# Fitting a nanobody to a PHP domain protein

How do you bind a surface where charges and greasy side chains lie side by side? Covering the greasy parts is rewarding, but stripping water from a charge is costly unless the binder offers something in return. That is our problem on a PHP domain-containing protein from Bacillota, at a site built from helices and loops.

Here is the target: MTYMFTKGDVALSYLFEMHFHTPYTSHCGQVKPEEALPKYKEMGYAGVVVTDHYYRDWFRDYKDLSWDEKAERWLAGYKKALDAGRECGIVVILGMEIRFNDNINDHLVYGIDEEFVYRNKELYDLTYEEFAELCRSQGLFFAQAHPFRDICSARDPKYLNGVEIYNGNMRWNSHNDVAKEFAKVNGLVGISGSDFHEWEDLARGGTYLNKCPKDSKELARLLFEKEIAGYKET

Our starting binder is this nanobody: EVQLVESGGGLVQPGGSLRLSCTASGMVSLSDDMGWYRQAPGNQRELAATILGWVLTKYADSVKGRFTISRDKNTVYLQMNSLKPEDTAVYYCHLVRRRDYGPSRDYWGQGTQVTVSS

A model of the two together, with the target as the first chain:
């Protein structure tokens, strides 16, 4: 049972929101990071990972922009969150929730920086397997988000490092217990997050880390090393 | 839905300045992009300036360095300096509402006339 590694040690760990959408970049987001992050701090979170949506039509709808301009527009949510986190004293880390062409499933990526986004154009055009190889080659942690949500299906686990075992967005039935079994059977690292879009999602999920990562590369290393003390679930 | 109301147009001499404003009524999302287009008599509507993601400004080459776009909540502004006769046009406020995995919607104001004439 890899769902909880804590034995009362969570008080010596760092709680991170792992699945957070900003309204600046994710069109479905409704709460500014300027308002949400102070509340996460009050709830005892050490950090938040911004995982805004990344998919073909998001980028291609900006027909008159260069790739660099599109990447800058996509990173707006992260940059707004980064500024807000510095003001209220919470770590903000860049991540991604990517959906590939003609597929309904979402995937969480940790270990990226802004340079990765600028240099790697149109990642949604890669296949699941090609993207997994890119992640492996660059040390990125690759997980599936909410794989058992009613419209979703688990992808081939041999290409994954992890899976979201708790999705705190209760507007959807994510079948979190099934996701936990899927992680256990396939030896995948678990992720807990809120899938934050609205105030009702605030602080429902999170992952207790043994160390406080300062950036996405440190976060990815901690996940690969299984430096997880436990999971928050509400 | 969204309604866009422009103001600030008028008659001005070459070299003068005007400040346009546009207020969106109704539900406006932070992911909505806002900007200004213009249409001179006999021409097609063209971009003048836009703000994307509250951080990326883009200007037509013909106005760069003279026009400045800014946004405060539901209101977008166009500061127009060093105006030239060729800037004479109807200026339209523009809002793009984007939806994840769905069609975007364009919203247009009724336009405000800017006339640059000696």
């Amino acid at each position: 049972m890899t769902y909880m590694f804590t034995k009362g040690d969570v008080a010596l760990s760092y709680l991170f929101e792992m699945h957070f959408h900003t309204p600046y970049t994710s069109h479905c987001g409704q709460v500014k990071p300027e308002e949400a992050l102070p509340k996460y701090k009050e709830m005892g979170y050490a950090g938040v990972v911004v995982t805004d949506h990344y998919y073909r039509d998001w980028f291609r709808d900006y027909k008159d922009l260069s790739w660099d301009e599109k990447a800058e527009r996509w990173l707006a949510g992260y940059k707004k969150a980064l500024d807000a986190g510095r003001e209220c004293g919470i770590v903000v880390i860049l991540g991604m929730e990517i959906r590939f062409n003609d597929n309904i499933n979402d995937h969480l990526v940790y270990g990226i920086d802004e340079e990765f986004v600028y240099r790697n154009k149109e990642l949604y055009d890669l296949t699941y397997e090609e993207f997994a190889e890119l992640c492996r080659s660059q040390g990125l942690f690759f997980a599936q988000a909410h794989p058992f949500r009613d419209i979703c299906s688990a992808r081939d686990p041999k290409y994954l490092n992890g899976v979201e075992i708790y999705n705190g967005n209760m507007r959807w039935n994510s079948h979190n217990d099934v996701a936990k079994e899927f992680a256990k059977v396939n030896g995948l690292v678990g992720i807990s997050g809120s899938d934050f879009h609205e105030w009702e999602d605030l602080a429902r999920g999170g992952t207790y880390l043994n160390k406080c990562p300062k950036d996405s590369k440190e976060l990815a290393r901690l996940l690969f090393e299984k430096e997880i003390a436990g999971y928050k679930e509400t | 839905e969204v309604q866009l109301v422009e103001s600030g147009g008028g008659l001005v001499q070459p070299g003068g300045s005007l400040r346009l404003s546009c207020t969106a009524s109704g539900m406006v999302s932070l992911s909505d992009d806002m900007g200004w287009y213009r249409q001179a008599p006999g021409n097609q509507r063209e971009l003048a300036a836009t703000i994307l993601g509250w951080v990326l400004t883009k200007y037509a080459d013909s106005v760069k360095g003279r026009f400045t776009i800014s946004r405060d909540k539901n209101t977008v502004y166009l500061q127009m300096n060093s105006l030239k006769p060729e800037d004479t046009a109807v200026y339209y406020c523009h809002l793009v509402r984007r939806r994840d995995y769905g069609p975007s919607r364009d919203y247009w104001g009724q336009g405000t006339q800017v006339t640059v004439s000696s």

Numbering runs sequentially along each chain, without an antibody scheme. All structures and outcomes here are computed rather than measured, with each effect judged by comparing predicted interfaces.

The nanobody uses all three binding loops. CDR1 lies against the target loop around Pro23 and His27, CDR2 covers the target's Leu65 and the helix that follows, and CDR3 reaches the target's His27, Tyr55 and Asp61.

## 1. L30N+S31E+L52Q

We begin with L30N+S31E+L52Q, which is predicted to be severely damaging. Originally, binder Leu30 rests on target Pro23, Tyr24 and Lys32, binder Ser31 hydrogen-bonds to target His27, and binder Leu52 covers target Tyr62 and Leu65. The edited nanobody cannot be placed reliably. Amides may be poor substitutes for those greasy leucines, and glutamate may crowd the serine's spot, but we cannot separate the effects. We keep the start.

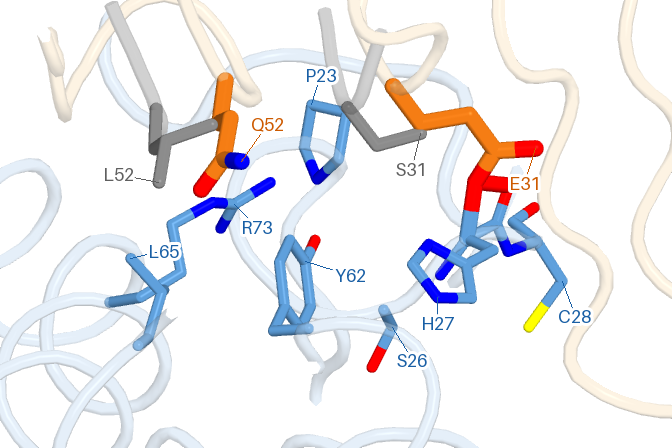
S31E and L52Q appear with old side chains in gray, new ones in orange, and target residues, including His27, Tyr62 and Leu65, in blue. Throughout, dashed lines are the polar contacts of just the one model drawn; a bond that most other predictions lack is treated as absent in the text.

## 2. R98V

On its own, R98V in CDR3 is predicted to be strongly damaging. The arginine lies against target His27 and Tyr62 and forms a salt bridge with target Asp61. Valine still meets the target's His27 and finds Trp58, but reaches neither Asp61 nor Tyr62. New hydrogen bonds appear elsewhere, yet binder Asp100 and Tyr101 both stop packing against target Tyr55. The long, positive side chain probably helps seat the whole loop, and it stays.

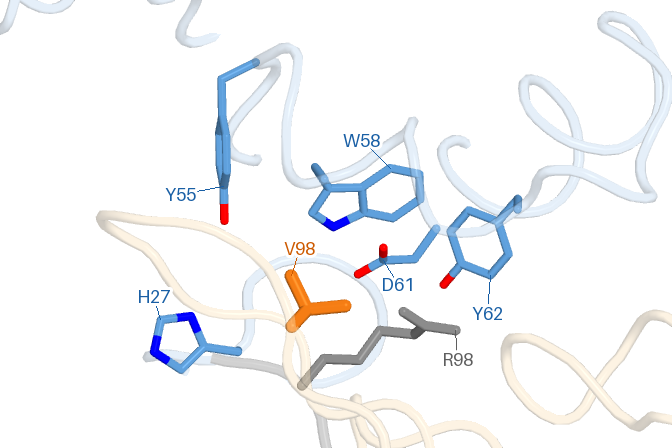
R98V is shown with target His27, Trp58, Asp61 and Tyr62.

## 3. L52Q+K58G+R98Y+D100F

Next comes L52Q+K58G+R98Y+D100F, predicted to be very damaging. Besides the leucine, it removes binder Lys58 and Arg98, which pair with target Glu69 and Asp61. It also removes binder Asp100, which hydrogen-bonds to the target's Tyr55 and to the backbone of its His27 and Cys28. A phenyl ring cannot replace those bonds, though with no dependable complex the blame remains shared. The start stands.

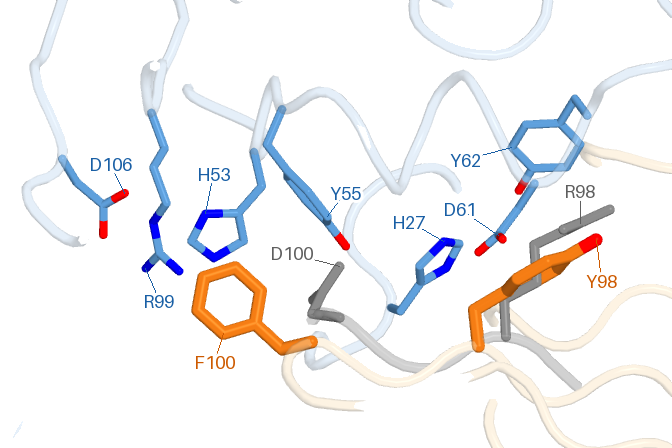
D100F and R98Y are drawn among target His27, Tyr55, Asp61 and Tyr62.

## 4. L52D+R99H+D100H

The prediction for L52D+R99H+D100H is also severely damaging. Binder Arg99 only grazes the target, so the other edits are likelier suspects: one brings a charge to the patch at target Tyr62 and Leu65, and the other removes the carboxylate that holds the target's backbone. No credible binding arrangement emerges to confirm this, and we discard the edits.

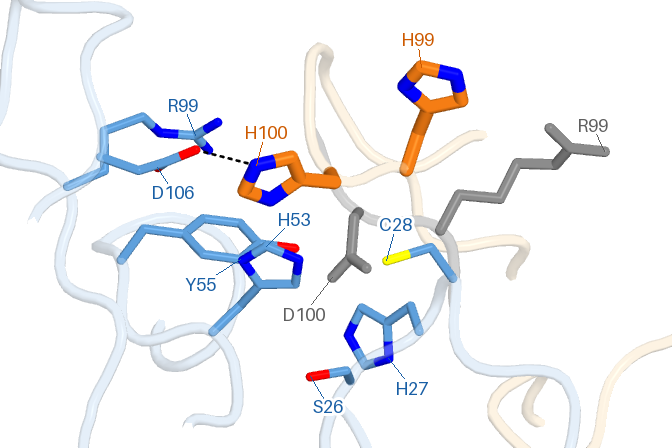
D100H and R99H appear beside target His27, Cys28 and Tyr55.

## 5. L30V

The single CDR1 edit L30V is predicted to be advantageous. Valine touches the same target residues as leucine: Pro23, Tyr24 and Lys32. Elsewhere, binder Trp54 gains packing with target Lys80, and binder Arg98 with target Asp61. Binder Leu52 leaves target Tyr62, and binder Ser31 loses its backbone-to-backbone bond with target Pro23. Perhaps the shorter side chain lets the nanobody settle differently, but the contacts give no clear reason. This becomes the best design so far.

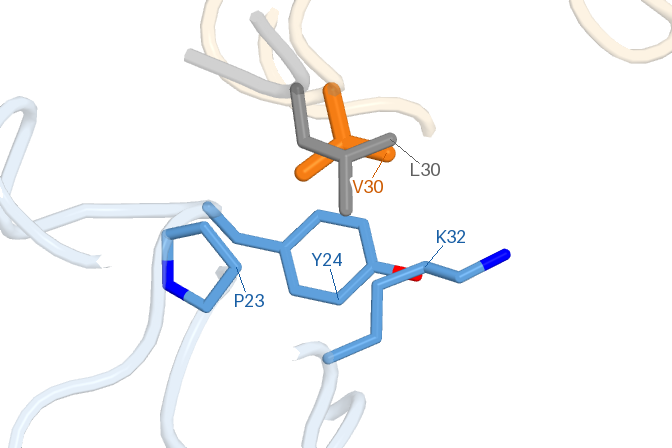
L30V is shown against target Pro23, Tyr24 and Lys32.

## 6. L56P+R98F+R99K+Y101V

Adding L56P+R98F+R99K+Y101V is predicted to be heavily damaging. Beforehand, binder Leu56 lies along target Glu69 and Glu72, binder Arg98 pairs with target Asp61, and binder Tyr101 rests on the target's Tyr55 and Arg99. Afterward, the nanobody's position is uncertain. Losing a charge and a broad ring could each matter, as could proline's constraint on CDR2. None of these edits goes forward.

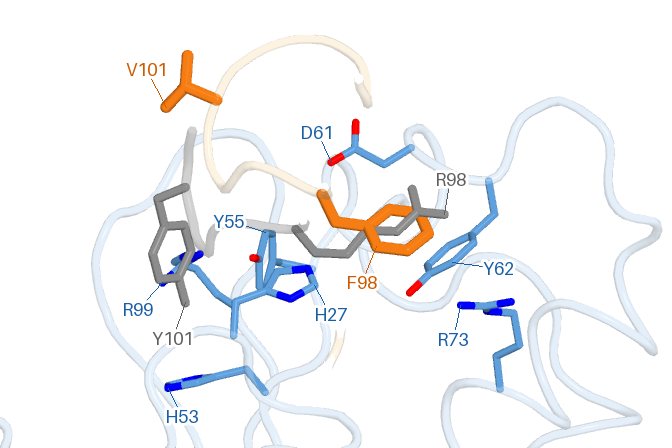
R98F and Y101V are drawn with target Tyr55, Asp61, Tyr62 and Arg99.

## 7. S31T+R98E+Y101F+S104G

Together, S31T+R98E+Y101F+S104G are predicted to be strongly damaging. Binder Arg98 and Ser104 both engage target Asp61, so the edits remove its partners and offer it another negative charge. They also add bulk beside target His27 and delete the hydroxyl of binder Tyr101. Repulsion is a reasonable guess, but there is no trustworthy complex to inspect. We stay with the L30V design.

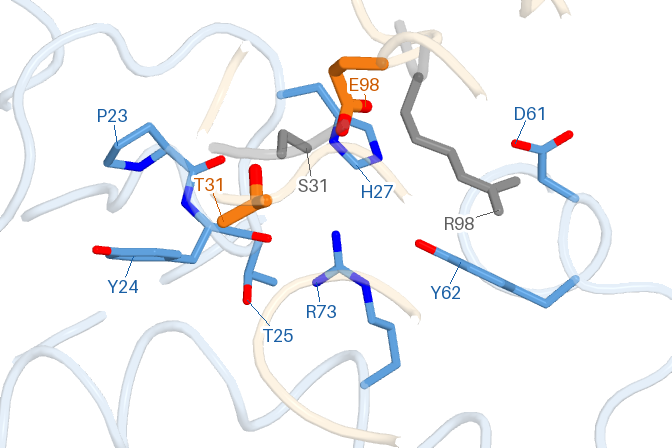
S31T and R98E are overlaid on the earlier design's pose, near target Pro23, His27, Asp61 and Tyr62.

## 8. G53E

Now take G53E in CDR2, which is predicted to be severely damaging. The glycine only brushes target Arg73, Ala76 and Lys80. You might expect those positive neighbors to welcome glutamate, yet the nanobody no longer finds a convincing position. There may be no room for the side chain, or the loop may need glycine's backbone freedom. We keep glycine.

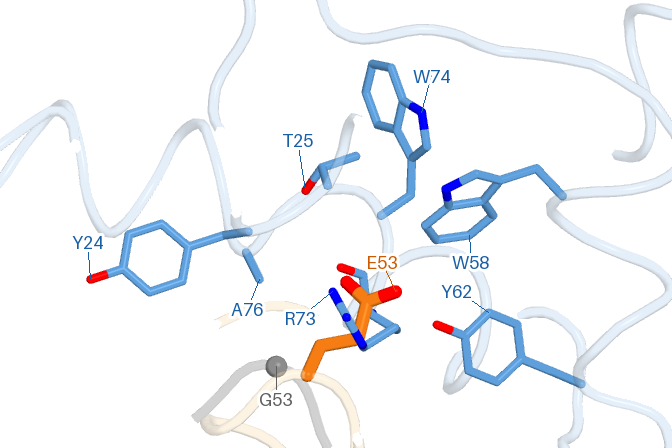
G53E is superimposed on the earlier design's pose, with target Tyr24, Arg73 and Ala76.

## 9. V30I+S31N+L52P+S104V

With V30I+S31N+L52P+S104V, the predicted effect is very damaging. Binder Ile30 keeps valine's partners, and binder Asn31 bonds to the target backbone at Pro23 and Ser26, though it lacks serine's bond to target His27. Binder Pro52 and Val104 let go of target Leu65 and Asp61. Unedited positions suffer too: binder Asp33 loses target Tyr62 and Arg73, and binder Leu56 loses target Glu69. This suggests a looser fit along the helices. We drop the set.

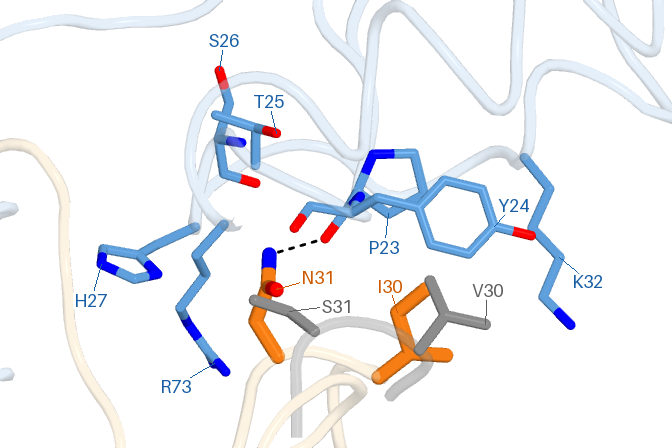
S31N and V30I appear with target Pro23, Tyr24, Ser26 and His27.

## 10. L52W+R99Y+Y101S

The design carrying L52W+R99Y+Y101S is predicted to be strongly damaging. Binder Trp52 spans target Tyr62 and Leu65, where leucine touches only Leu65, and binder position 99 stays marginal. Binder Ser101, however, gives up the tyrosine's hold on target Tyr55 and Arg99, while binder Ser31 parts from target His27. The missing ring plausibly outweighs any gain from tryptophan, although neither is tested alone. The L30V design remains our base.

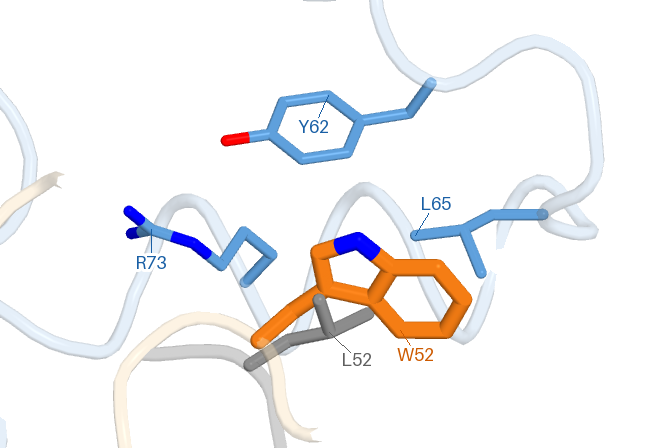
L52W is shown beside target Tyr62, Leu65 and Arg73.

## 11. T57P+K58I+G102S

Next, T57P+K58I+G102S is predicted to be advantageous. Binder Lys58 has a salt bridge to target Glu69 and a hydrogen bond to the backbone of target Asp64; isoleucine trades these for nonpolar contact with target Leu65. Binder Leu52, Val55 and Tyr101 gain packing with target Tyr62, Arg73 and His53 respectively, while CDR1 sheds some contacts.

An exposed salt bridge competes with water, so a greasy contact may be worth more here. Binder positions 57 and 102 make no lasting contact before or after, but could contribute through loop shape. All three edits enter the best design so far.

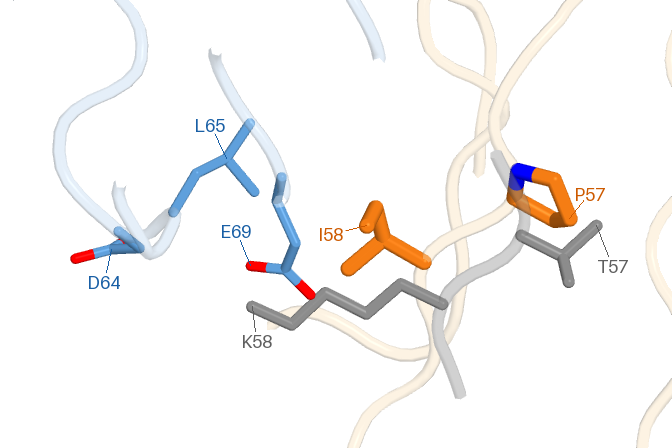
K58I and T57P are drawn with target Asp64, Leu65 and Glu69.

## 12. D32S+L52Y+W54G+D106E

On that background, D32S+L52Y+W54G+D106E is predicted to be advantageous. Of these binder positions, only 52 now touches the target consistently. Tyrosine keeps leucine's contacts with target Tyr62 and Leu65 and gives up target Arg73. Its broad ring may cover that patch better, while removing the bulky, now idle tryptophan may ease CDR2. The contacts do not settle which edit helps. We carry all four forward.

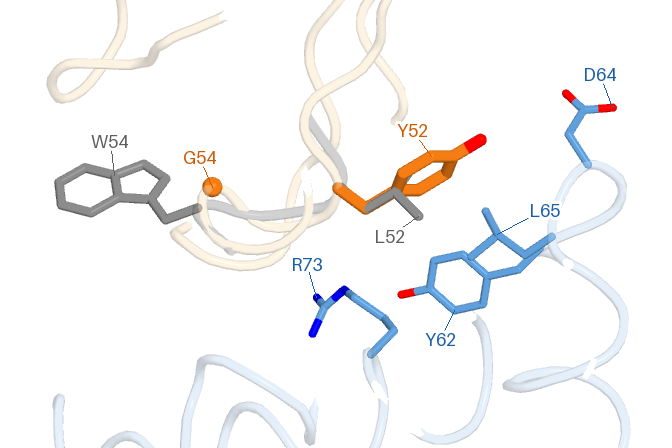
L52Y and W54G appear near target Tyr62, Leu65 and Arg73.

## 13. R98Y+D100Y+Y101R

In CDR3, R98Y+D100Y+Y101R is predicted to be damaging. Binder Tyr98 packs much where arginine does, but without its bond to the backbone of target Asp61. Binder Tyr100 reaches target His53 and Arg99, at the price of aspartate's bonds to target His27, Cys28 and Tyr55. Binder Arg101 preserves packing but brings a positive charge close to the target's Arg99. The new contacts apparently fail to make up for lost hydrogen bonds and likely repulsion, so we leave these edits behind.

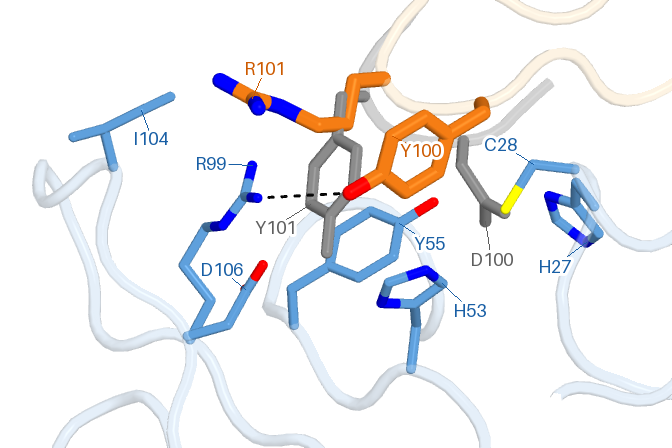
D100Y and Y101R are shown among target Cys28, His53, Tyr55 and Arg99.

## 14. D33E+Y52N+I58V+S104N

For D33E+Y52N+I58V+S104N, the predicted outcome is severely damaging. The polar contacts look attractive: binder Glu33 forms a salt bridge with target Arg73, and target Asp61 gains a hydrogen bond from binder Asn104 and a salt bridge from binder Arg98. But binder Asn52 and Val58 abandon their predecessors' packing on target Tyr62, Leu65 and Glu69. The likely lesson is that added polar pairs cannot pay for uncovering this patch. Design 12 stays.

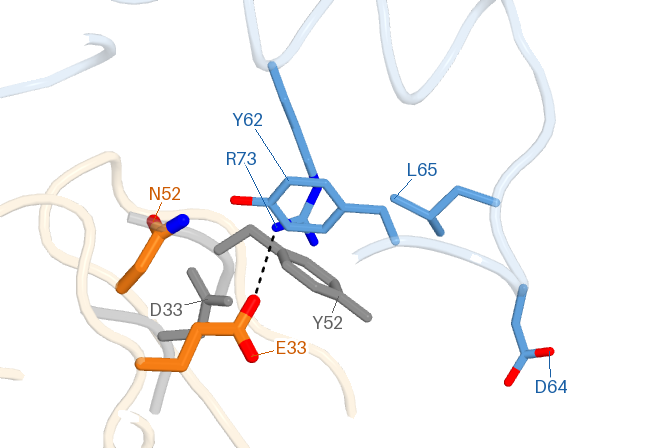
Y52N and D33E are drawn with target Tyr62, Leu65 and Arg73.

## 15. Y52I

By itself, Y52I is predicted to be damaging. Isoleucine still meets target Tyr62 and Leu65 and adds target Arg73. Farther away, binder Arg98 gains a salt bridge to target Asp61, while binder Ser31 loses packing with target His27. These exchanges do not clearly explain the result, but the isolated edit suggests that tyrosine offers more than greasiness, perhaps its flat shape. We retain it.

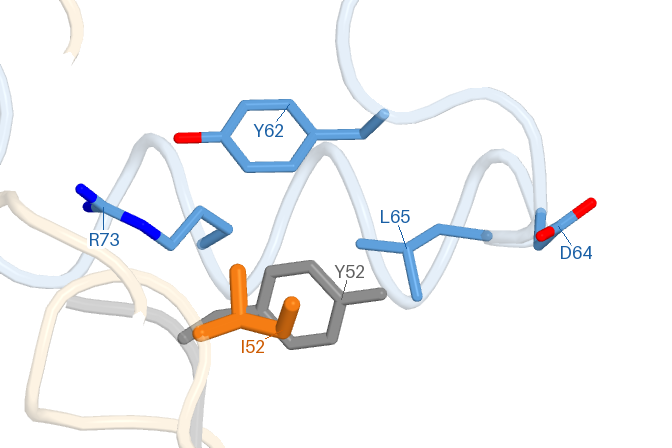
Y52I appears against target Tyr62, Leu65 and Arg73.

## 16. L56V+D100I+Y101G+S104D

The combination L56V+D100I+Y101G+S104D is predicted to be heavily damaging. It shortens binder Leu56, which lies across target Glu69, Glu72 and Arg73. It also strips CDR3 of the carboxylate and ring that meet target Tyr55, and puts an acid near target Asp61. Any of these could hurt, and the modelled complex is too uncertain to tell us which. We keep design 12.

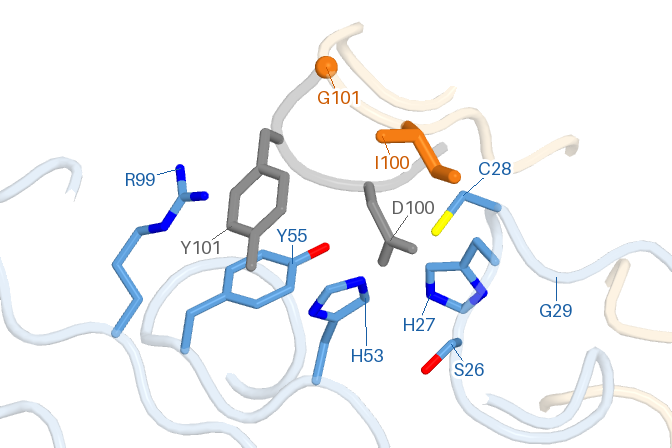
D100I and Y101G are laid over the earlier design's pose, with target His27, Cys28, Tyr55 and Arg99.

## 17. I58L

The edit I58L is predicted to be tolerated, leaving the outcome essentially unchanged. Isoleucine rests on target Leu65 and Glu69, whereas leucine only skims them and target Asp64. Close packing at this position therefore seems dispensable, at least with a nonpolar side chain of the same size. With nothing gained, isoleucine stays.

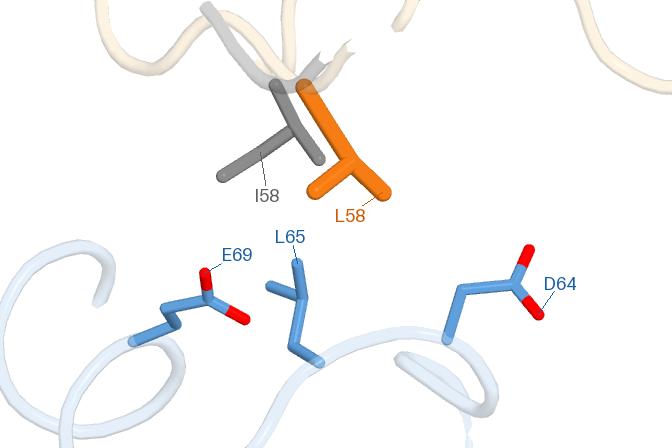
I58L is shown beside target Asp64, Leu65 and Glu69.

## What this target asks of a binder

The overall best is design 12, which carries L30V+D32S+L52Y+W54G+T57P+K58I+G102S+D106E. Its interface is confidently modelled and predicted to be far better than the starting one.

Its sequence is: EVQLVESGGGLVQPGGSLRLSCTASGMVSVSSDMGWYRQAPGNQRELAATIYGGVLPIYADSVKGRFTISRDKNTVYLQMNSLKPEDTAVYYCHLVRRRDYSPSREYWGQGTQVTVSS

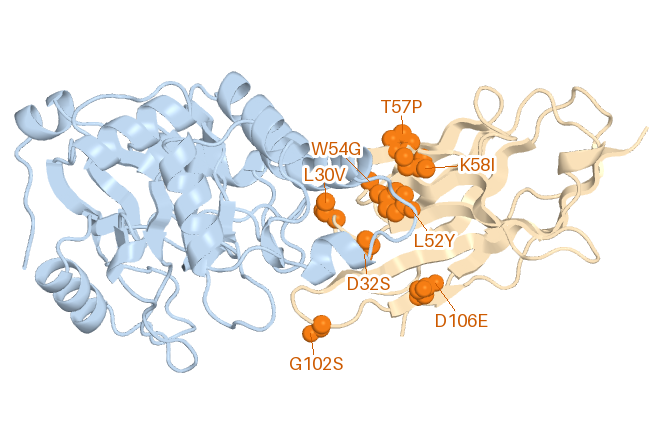
The whole final complex shows the target in pale blue and the binder in pale orange, with side chains that differ from the start as orange spheres.

Against the target's Tyr62, Leu65 and adjoining helix, the predictions favor a largely nonpolar CDR2: tyrosine at 52, valine at 55, leucine at 56, and isoleucine or leucine at 58, with glycine kept at 53. In CDR1, they favor a compact valine at 30 against target Pro23 and Tyr24, and retain serine at 31 beside target His27.

In CDR3, they favor the original chemistry. Binder Arg98 reaches target Asp61, binder Asp100 bonds to the target backbone at His27 and Cys28, and binder Tyr101 lies on target Tyr55 and Arg99. Of these three, only the arginine is tested alone, so the case for the others rests on their contacts and on combined edits.

The predictions disfavor glutamate at binder position 53 and valine at 98, along with designs that put a small polar residue or proline at 52, or replace the aspartate at 100 or the tyrosine at 101. They point toward covering the target's greasy patch while preserving CDR3's hydrogen bonds.